A walk through one computational binder design run against a PLP-dependent aminotransferase

The target was an aminotransferase class I/II-fold enzyme from Bacillota, and the sequence used may be only one domain of it. Enzymes of this family use the cofactor pyridoxal phosphate, mostly to carry out chemistry on amino acids. The binder was a minibinder of 63 residues. Every structure and every outcome described here was computed, not measured, so whether any of these designs really binds is unknown.

Target sequence: VPSLATTVQAYTAPADSVMICDPVYPPFADVVKQNERRLVRHSLLEVNGHYEVDLVKMEQQIIEEKVKLLLFCNPHNPGGRVWTKEELLAIGRLCQKHQVTVVSDEIHQDLIFKPHTFTSFTGADEAFKEFTVTLTAATKTFNLAGIKNSMLFIPNEKLRQSFVSLQDKNHQGGINTFGYVG

Starting binder sequence: SDQFLIFVEFDGATEEDIREFIEFMKENLPSIAKYLGFDRFVIVSAEASKDGSSLYFRLVREN

Backbone model:
């Protein structure tokens, strides 16, 4: 998952703590470890057949482990659990309070064909756009000639600058355009 | 937030695929922006990497 790894690289330094909500799609843990960041696992509570966040424990982990980044899965995989707006508000406010950057992986949600059953993380509250990057893809409902793609939506200026700076560095550092001579 | 960056990474896209993708984004941006909880952005630039693997869209809020 190239774009997920890129967000870890852009928004944290080696040895920084990155949180995931377990159990989750295995590449979440893999990209943290492979990029030499410290993995913090928040174990989801299983309540009445679905997963819930333990907000008290999550806050304790964020503080104690000095979490810098949350890799969030929405809807949650495994299980396909769609987070409610109220749940996203609670998680997002916690991240906002502790200055945790959020990468919300929403690649498994098609475009808005059920507008009130799915809420994007940035759609839960306008303030969340200031610390959230959304990962998705455009290949699903629209069948774009079979082109595999991944997409990052980056509304915050500092997060945009960090991402562009990383991409310039990956293309021989200091180049301000993305078009390197090959 | 009156600006967005949309970064797109492709697997094996041709120049024609990128042109088609740009038109797809122009047509579907209102729905995509609404899904993210934000209104009325317009694309002001679309810049592709020389190797065709990446595309940057810069968007600004329309009044």
């Amino acid at each position: 998952v190239p774009s997920l790894a890129t967000t870890v690289q852009a928004y944290t330094a080696p040895a920084d703590s990155v949180m995931i909500c377990d159990p989750v799609y295995p590449p979440f843990a893999d990209v943290v470890k492979q990029n030499e960041r410290r993995l913090v696992r928040h174990s989801l509570l299983e309540v009445n057949g679905h997963y819930e966040v333990d907000l008290v424990k999550m806050e304790q982990q964020i503080i104690e482990e000095k979490v810098k980044l949350l890799l969030f899965c929405n809807p949650h995989n495994p299980g396909g659990r769609v987070w409610t707006k109220e749940e996203l508000l609670a998680i997002g406010r916690l991240c906002q309070k502790h200055q945790v950057t959020v990468v919300s992986d929403e690649i498994h949600q098609d475009l808005i064909f059920k507008p009130h059953t799915f809420t994007s993380f940035t759609g839960a509250d306008e303030a969340f756009k200031e610390f959230t990057v959304t990962l998705t893809a455009a290949t699903k409902t629209f069948n774009l000639a079979g082109i595999k793609n991944s997409m990052l939506f980056i509304p915050n200026e500092k997060l945009r600058q960090s991402f562009v700076s990383l991409q310039d560095k990956n293309h021989q550092g200091g180049i301000n355009t993305f078009g390197y001579v090959g | 937030s009156d600006q967005f960056l949309i970064f797109v990474e492709f697997d094996g896209a041709t120049e024609e695929d990128i042109r088609e993708f740009i038109e797809f984004m122009k047509e579907n941006l209102p729905s995509i922006a609404k899904y993210l909880g934000f209104d009325r952005f317009v694309i002001v630039s679309a810049e592709a990497s020389k190797d065709g693997s990446s595309l940057y869209f810069r968007l600004v809020r329309e009044n």

The site on the target was centred on a strand running from Asn149 to Ile154. Around it lay a helix containing Arg160, Phe163, Val164 and Gln167, a second helix containing Thr122, Gly123 and Lys129, and loops that included Phe142, Ile147, Pro155 and Phe178. Much of this surface was nonpolar, with a few charged residues at its margins.

In the starting model, the binder's first strand lay alongside the target strand. Backbone hydrogen bonds joined binder Leu5 to target Ile154, Phe7 to Leu152, Glu9 to Ser150 and Asp11 to Lys148. The binder's first helix added Phe21, Phe24, Met25, Ile32, Tyr35 and Leu36, most of them resting on nonpolar target residues. This design was the first template. Each candidate carried one or two replacements and was compared with the template of the moment.

The first candidate combined Phe10Thr and Tyr35Ile. Phe10, near the end of strand 1, lay against target Ile147 and Asn149. Tyr35, on helix 1, made a side-chain hydrogen bond to target Glu106 and touched Ile112, Phe118 and Ser120. On a quick pass, the pair seemed to hurt predicted binding badly, and the template stayed as it was. Thr10 kept only Ile147, and Ile35 touched only Leu111. Both new side chains are smaller, and isoleucine cannot hydrogen-bond to Glu106, which probably contributed. The model does not divide the blame between them.

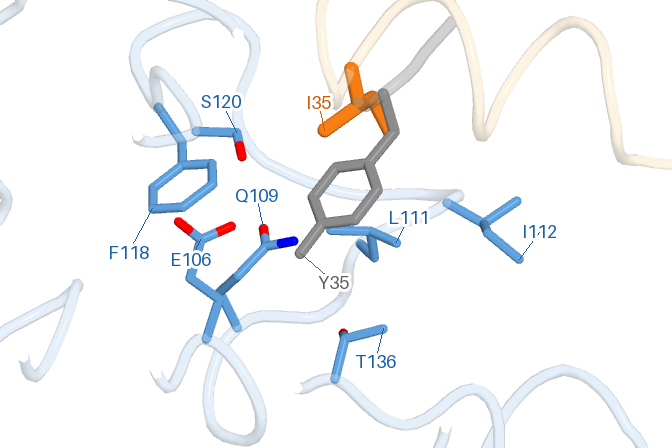
Tyr35Ile on the binder, with the old side chain in gray, the new one in orange and target residues, including Glu106, Ile112 and Phe118, in blue. These views use one predicted model apiece and draw its polar contacts as dashes; the text follows the consensus of the predictions, so the two can differ.

The next candidate carried Gln3Arg and Glu20Ala. Gln3, at the start of strand 1, held target Arg160 through a backbone hydrogen bond, while Glu20, on helix 1, had no steady contact with the target. The annotation for this binder was that it should bind the target about as well as the template, which was kept. Arg3 preserved the backbone bond, and Ala20 only grazed Phe142. Since the bond at position 3 comes from the backbone, a change of side chain there would be expected to matter less.

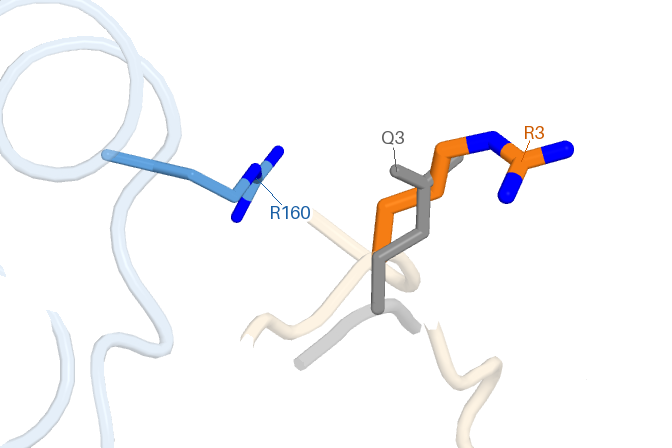
Gln3Arg on the binder, beside target Arg160.

Gln3Tyr was then paired with Phe7Val. Gln3 made the same backbone bond to target Arg160. Phe7, in the middle of strand 1, paired its backbone with Leu152 and set its ring against Leu152 and Phe163. Once scored, the double variant was predicted to be detrimental, and the template did not change. Tyr3 kept the backbone bond and also touched Arg160. Val7 kept its backbone pairing and Phe163 but lost side-chain contact with Leu152. Valine's smaller size is a plausible reason, though the two replacements were not tested apart.

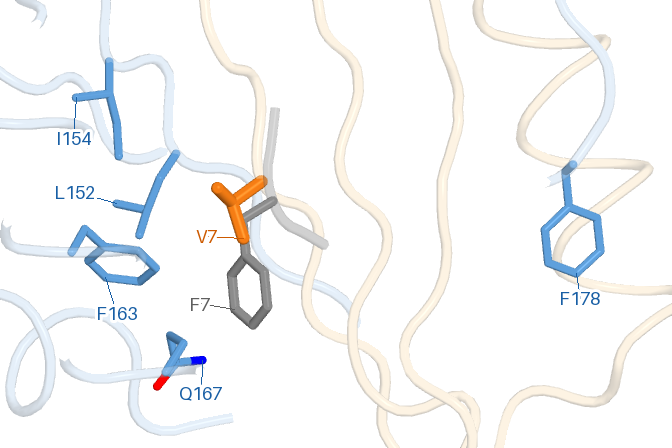
Phe7Val on the binder, near target Leu152, Phe163 and Gln167.

Another candidate made a single replacement, Phe10His, at the position where Phe10 covered target Ile147 and Asn149. In silico, its affinity declined far below that of the template, which remained in place. His10 made only slight contact with Ile147, Lys148 and Asn149, and elsewhere Phe24 lost Ala138. Histidine is aromatic too, but it is smaller and more polar than phenylalanine, which probably suits the nonpolar Ile147 less well.

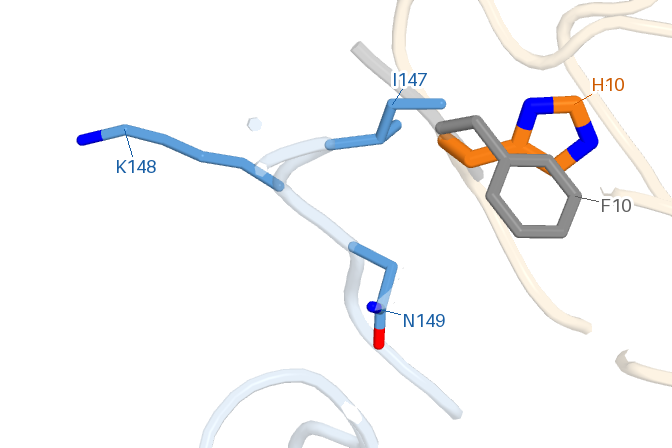
Phe10His on the binder, facing target Ile147, Lys148 and Asn149.

Lys34Trp and Tyr56Arg came together in the following candidate. Lys34, on helix 1, had no steady contact with the target. Tyr56, on strand 3, brushed against target Phe163, Val164 and Gln167. Predicted affinity following these replacements turned out lower, and the template was retained. Trp34 gained contact with target Lys114, while Arg56 touched Val164 and Gln167 only lightly. On strand 1, Leu5 lost its packing on Ile154 and Phe7 lost Leu152. That loss of nonpolar contact may explain the result, but which replacement caused it cannot be told.

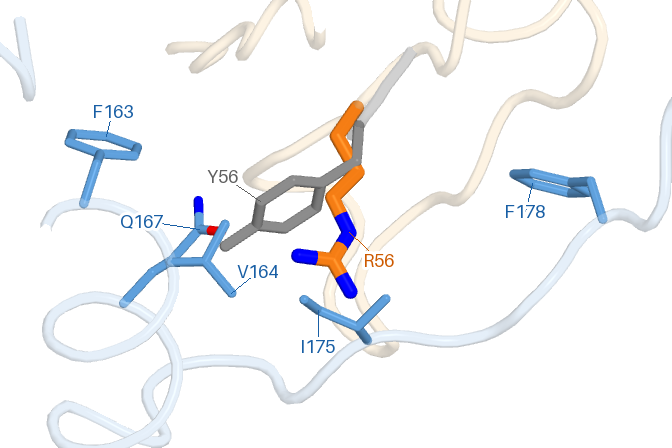
Tyr56Arg on the binder, near target Phe163, Val164 and Gln167.

Glu20Ala was also tried alone. Glu20, on helix 1, had no steady partner on the target. A quick pass suggested that the replacement was roughly neutral for predicted binding, and the template carried on unchanged. Ala20 had no steady contact either, and the only gain was a touch between Tyr35 and target Leu111. A side chain that does little at the interface can probably be exchanged at little cost.

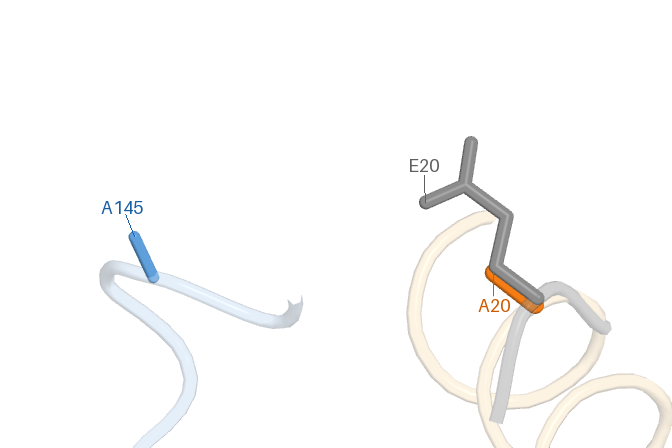
Glu20Ala on the binder, with target Ala145 nearby.

Gln3Glu returned to the start of strand 1, where Gln3 held target Arg160 through its backbone. The annotation was that this binder should bind about as well as the template, which again stayed. Glu3 kept the same backbone bond and showed no new side-chain contact. Glutamate and arginine carry opposite charges, yet neither moved the prediction much, so charge at this position seems to count for little.

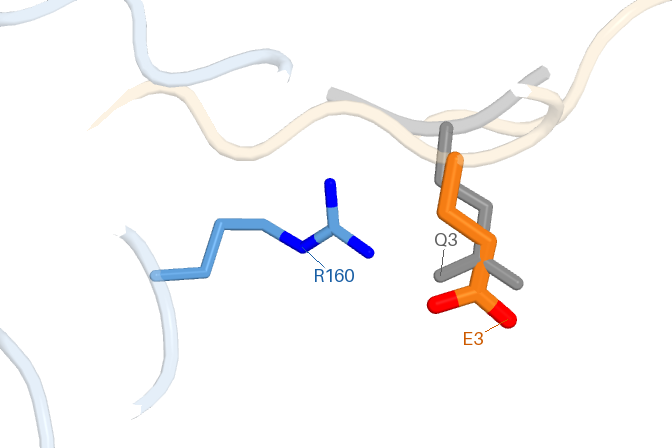
Gln3Glu on the binder, beside target Arg160.

Gly37Tyr altered the loop after helix 1, where Gly37 made a backbone hydrogen bond to target Lys129. Scoring gave a verdict of detrimental for predicted binding, and the template was kept. Tyr37 retained that bond and added contact with Gly123, but its neighbour Phe38 moved from Lys129 to Phe153. Tyrosine is far bulkier than glycine, and the crowding may have disturbed this short loop.

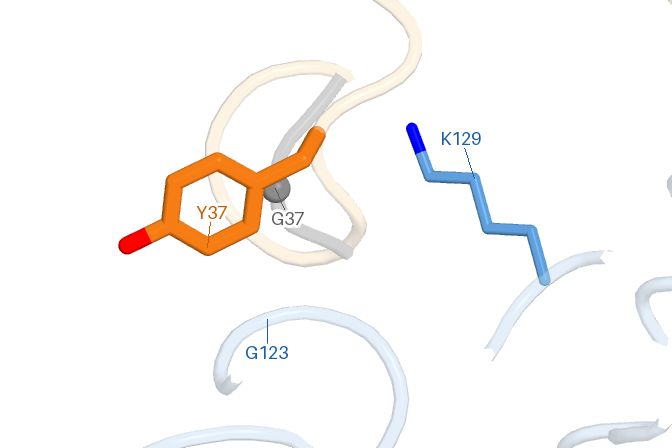
Gly37Tyr on the binder, near target Gly123 and Lys129.

Val8Leu was a replacement in the middle of strand 1, where Val8 sat on target Met151. In silico, the variant's affinity declined relative to the template, which stayed in use. Leu8 still sat on Met151, while Phe24 exchanged Ala138 for Thr139. Leucine is as nonpolar as valine but larger, so the extra size may have been poorly accommodated. The contacts alone do not settle the matter.

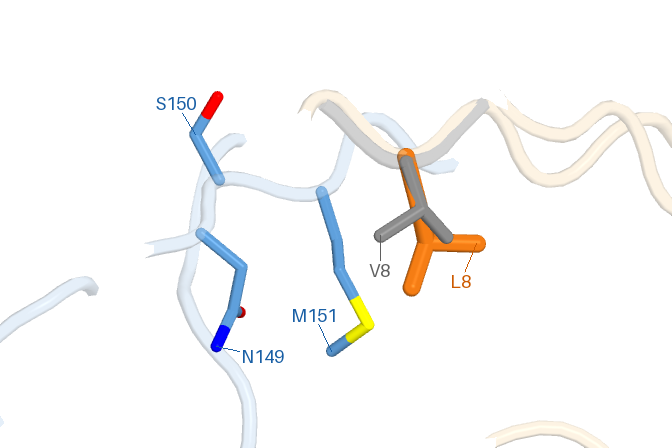
Val8Leu on the binder, over target Asn149, Ser150 and Met151.

Phe21Gln came next, on the face of helix 1 where Phe21 rested on target Met151. Predicted affinity following this replacement turned out lower, and the template was not updated. Gln21 lost Met151 and made only weak contact with Thr139 and Asn149. A polar side chain is likely to be a poor substitute for an aromatic ring beside a nonpolar methionine.

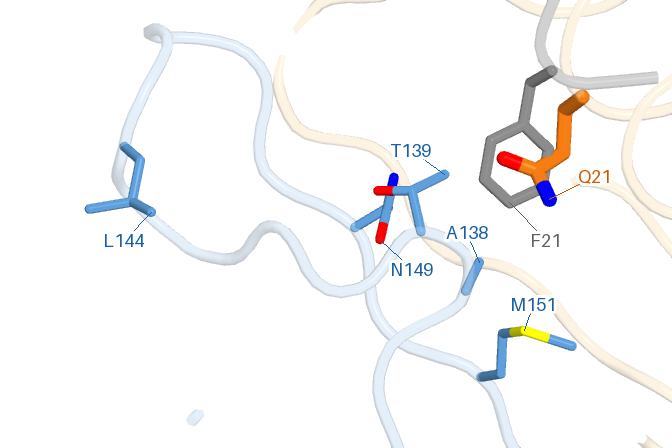
Phe21Gln on the binder, near target Ala138, Leu144, Asn149 and Met151.

Phe7Glu was combined with Phe10Leu. Phe7 lay against target Leu152 and Phe163, and Phe10 against Ile147 and Asn149. The quick pass indicated that this pair would hurt binding severely, and the template stood. Glu7 kept its backbone pairing and some contact with Phe163 but lost its packing on Leu152. Leu10 made only light contact around Ile147. A negative charge among nonpolar residues is probably costly, though the share owed to each replacement is unknown.

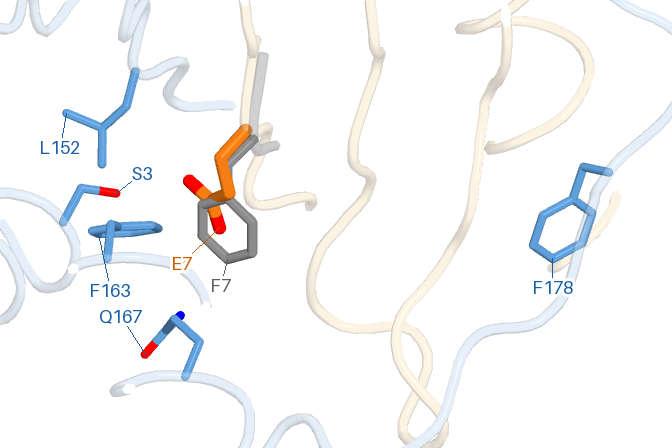
Phe7Glu on the binder, near target Leu152, Phe163 and Gln167.

Leu5Met changed a strand 1 residue that paired its backbone with target Ile154 and packed on Ile154 and Arg160. By annotation, this binder was expected to bind the target worse, and the template was left alone. Met5 kept all of those contacts and even added Val164. The listed contacts therefore do not explain the decline, a reminder that more contacts need not mean a better prediction.

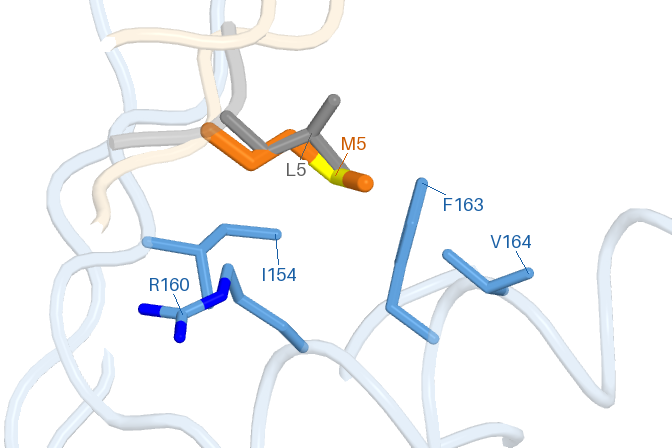
Leu5Met on the binder, near target Ile154, Arg160 and Val164.

Phe7Arg and Tyr56Arg were then tried together. Phe7 covered target Leu152 and Phe163, and Tyr56 lightly touched Phe163, Val164 and Gln167. The scored variant was judged strongly detrimental to predicted binding, so the template remained. Arg7 kept its backbone pairing and touched Phe163 and Gln167, but not Leu152 through its side chain, and Leu5 lost its packing on Ile154. Placing positive charge against nonpolar residues is a likely cost, although the pair does not show which arginine mattered more.

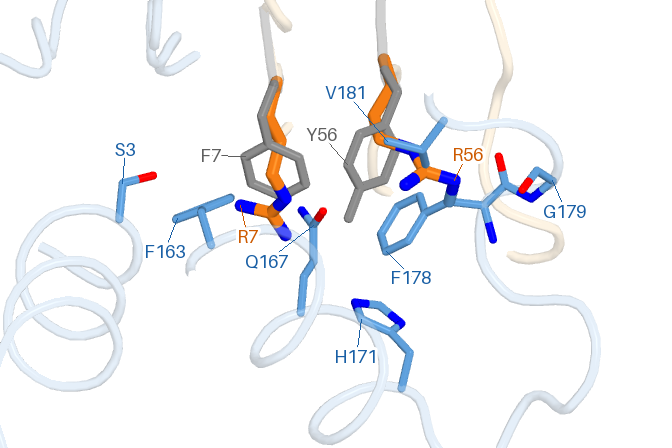
Phe7Arg and Tyr56Arg on the binder, near target Phe163, Gln167 and Phe178.

Phe4Met replaced a residue near the start of strand 1 that packed on target Ile154 and Pro155. In silico, the variant's affinity improved over the template, and Phe4Met was carried forward into a new one. Met4 lay against Phe153 and Pro155. Elsewhere, Phe38 gained Thr122 and Lys50 gained Gly174, while Tyr35 lost its hydrogen bond to Glu106. Methionine is nonpolar but not aromatic, and its flexibility may have suited this patch.

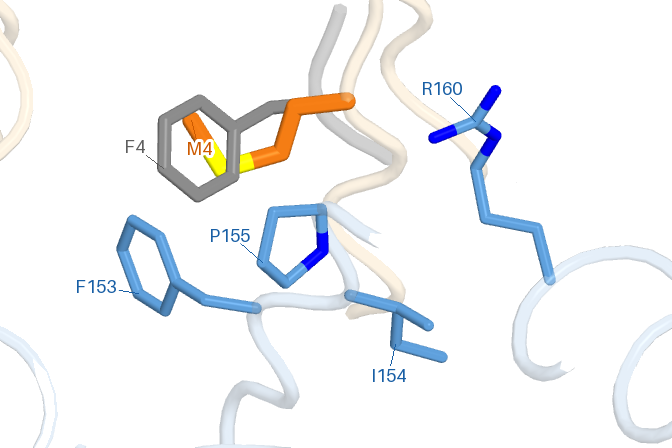
Phe4Met on the binder, near target Phe153, Ile154 and Pro155.

Ile6Leu and Tyr35Arg were added to the template that already held Met4. Ile6, on strand 1, packed on target Phe153. Tyr35 now touched Gln109, Lys114 and Phe118. Predicted affinity following the two replacements turned out higher, so both were carried forward. Leu6 touched Met151 as well as Phe153, and Arg35 moved to Phe142. Met4 regained Ile154, Phe21 gained Asn149 and Arg58 gained Tyr180, while Lys50 lost Gly174. The wider nonpolar contact of Leu6 may have helped, but neither replacement was tested alone.

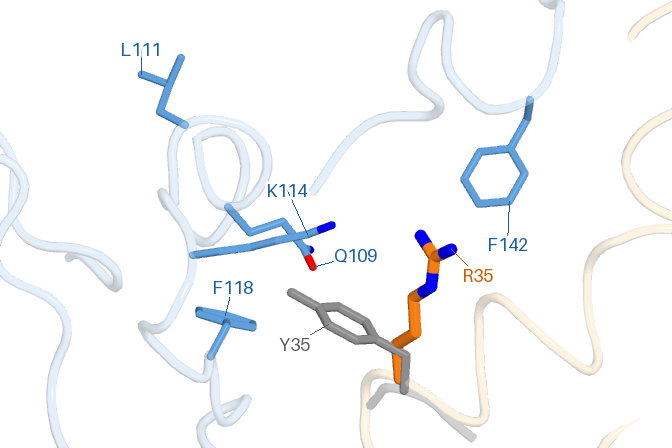
Tyr35Arg on the binder, near target Lys114, Phe118 and Phe142.

The overall best design was this last one, carrying Phe4Met, Ile6Leu and Tyr35Arg. It was predicted to bind far better than the starting design, and its modelled interface was confident.

Final binder sequence: SDQMLLFVEFDGATEEDIREFIEFMKENLPSIAKRLGFDRFVIVSAEASKDGSSLYFRLVREN

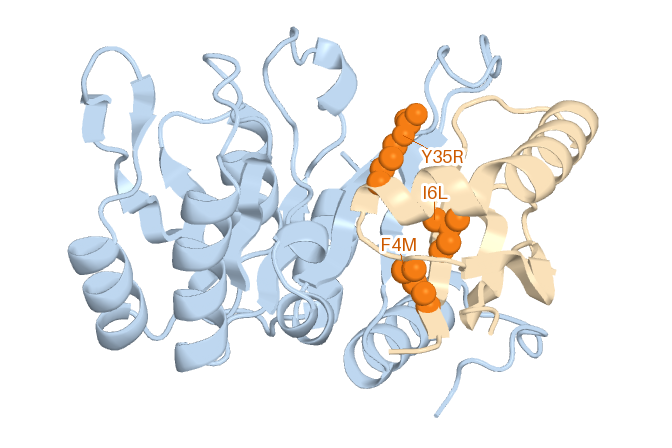
The whole final complex, with the target in pale blue, the binder in pale orange and the side chains that differ from the start as orange spheres.

Taken together, the predictions favor a binder whose first strand pairs with target residues Lys148 to Ile154 and covers them with well-fitted nonpolar side chains. Position 10 called for phenylalanine: histidine alone was much worse, and threonine and leucine did badly in pairs. Position 7 also appeared to want phenylalanine, since valine, glutamate and arginine all came with losses, though always beside a second replacement. Leucine at position 5 and valine at position 8 were each better than the one close relative tried. Methionine suited position 4, and leucine at position 6 is promising but was tested only together with arginine at position 35.

On helix 1, position 21 favored an aromatic residue over glutamine, while position 20 tolerated alanine. Position 3 accepted either charge, presumably because its backbone makes the key bond. Glycine was preferred to tyrosine at position 37. What to avoid, on these predictions, is polar or charged side chains against the nonpolar strand, and added bulk where the fit is already close.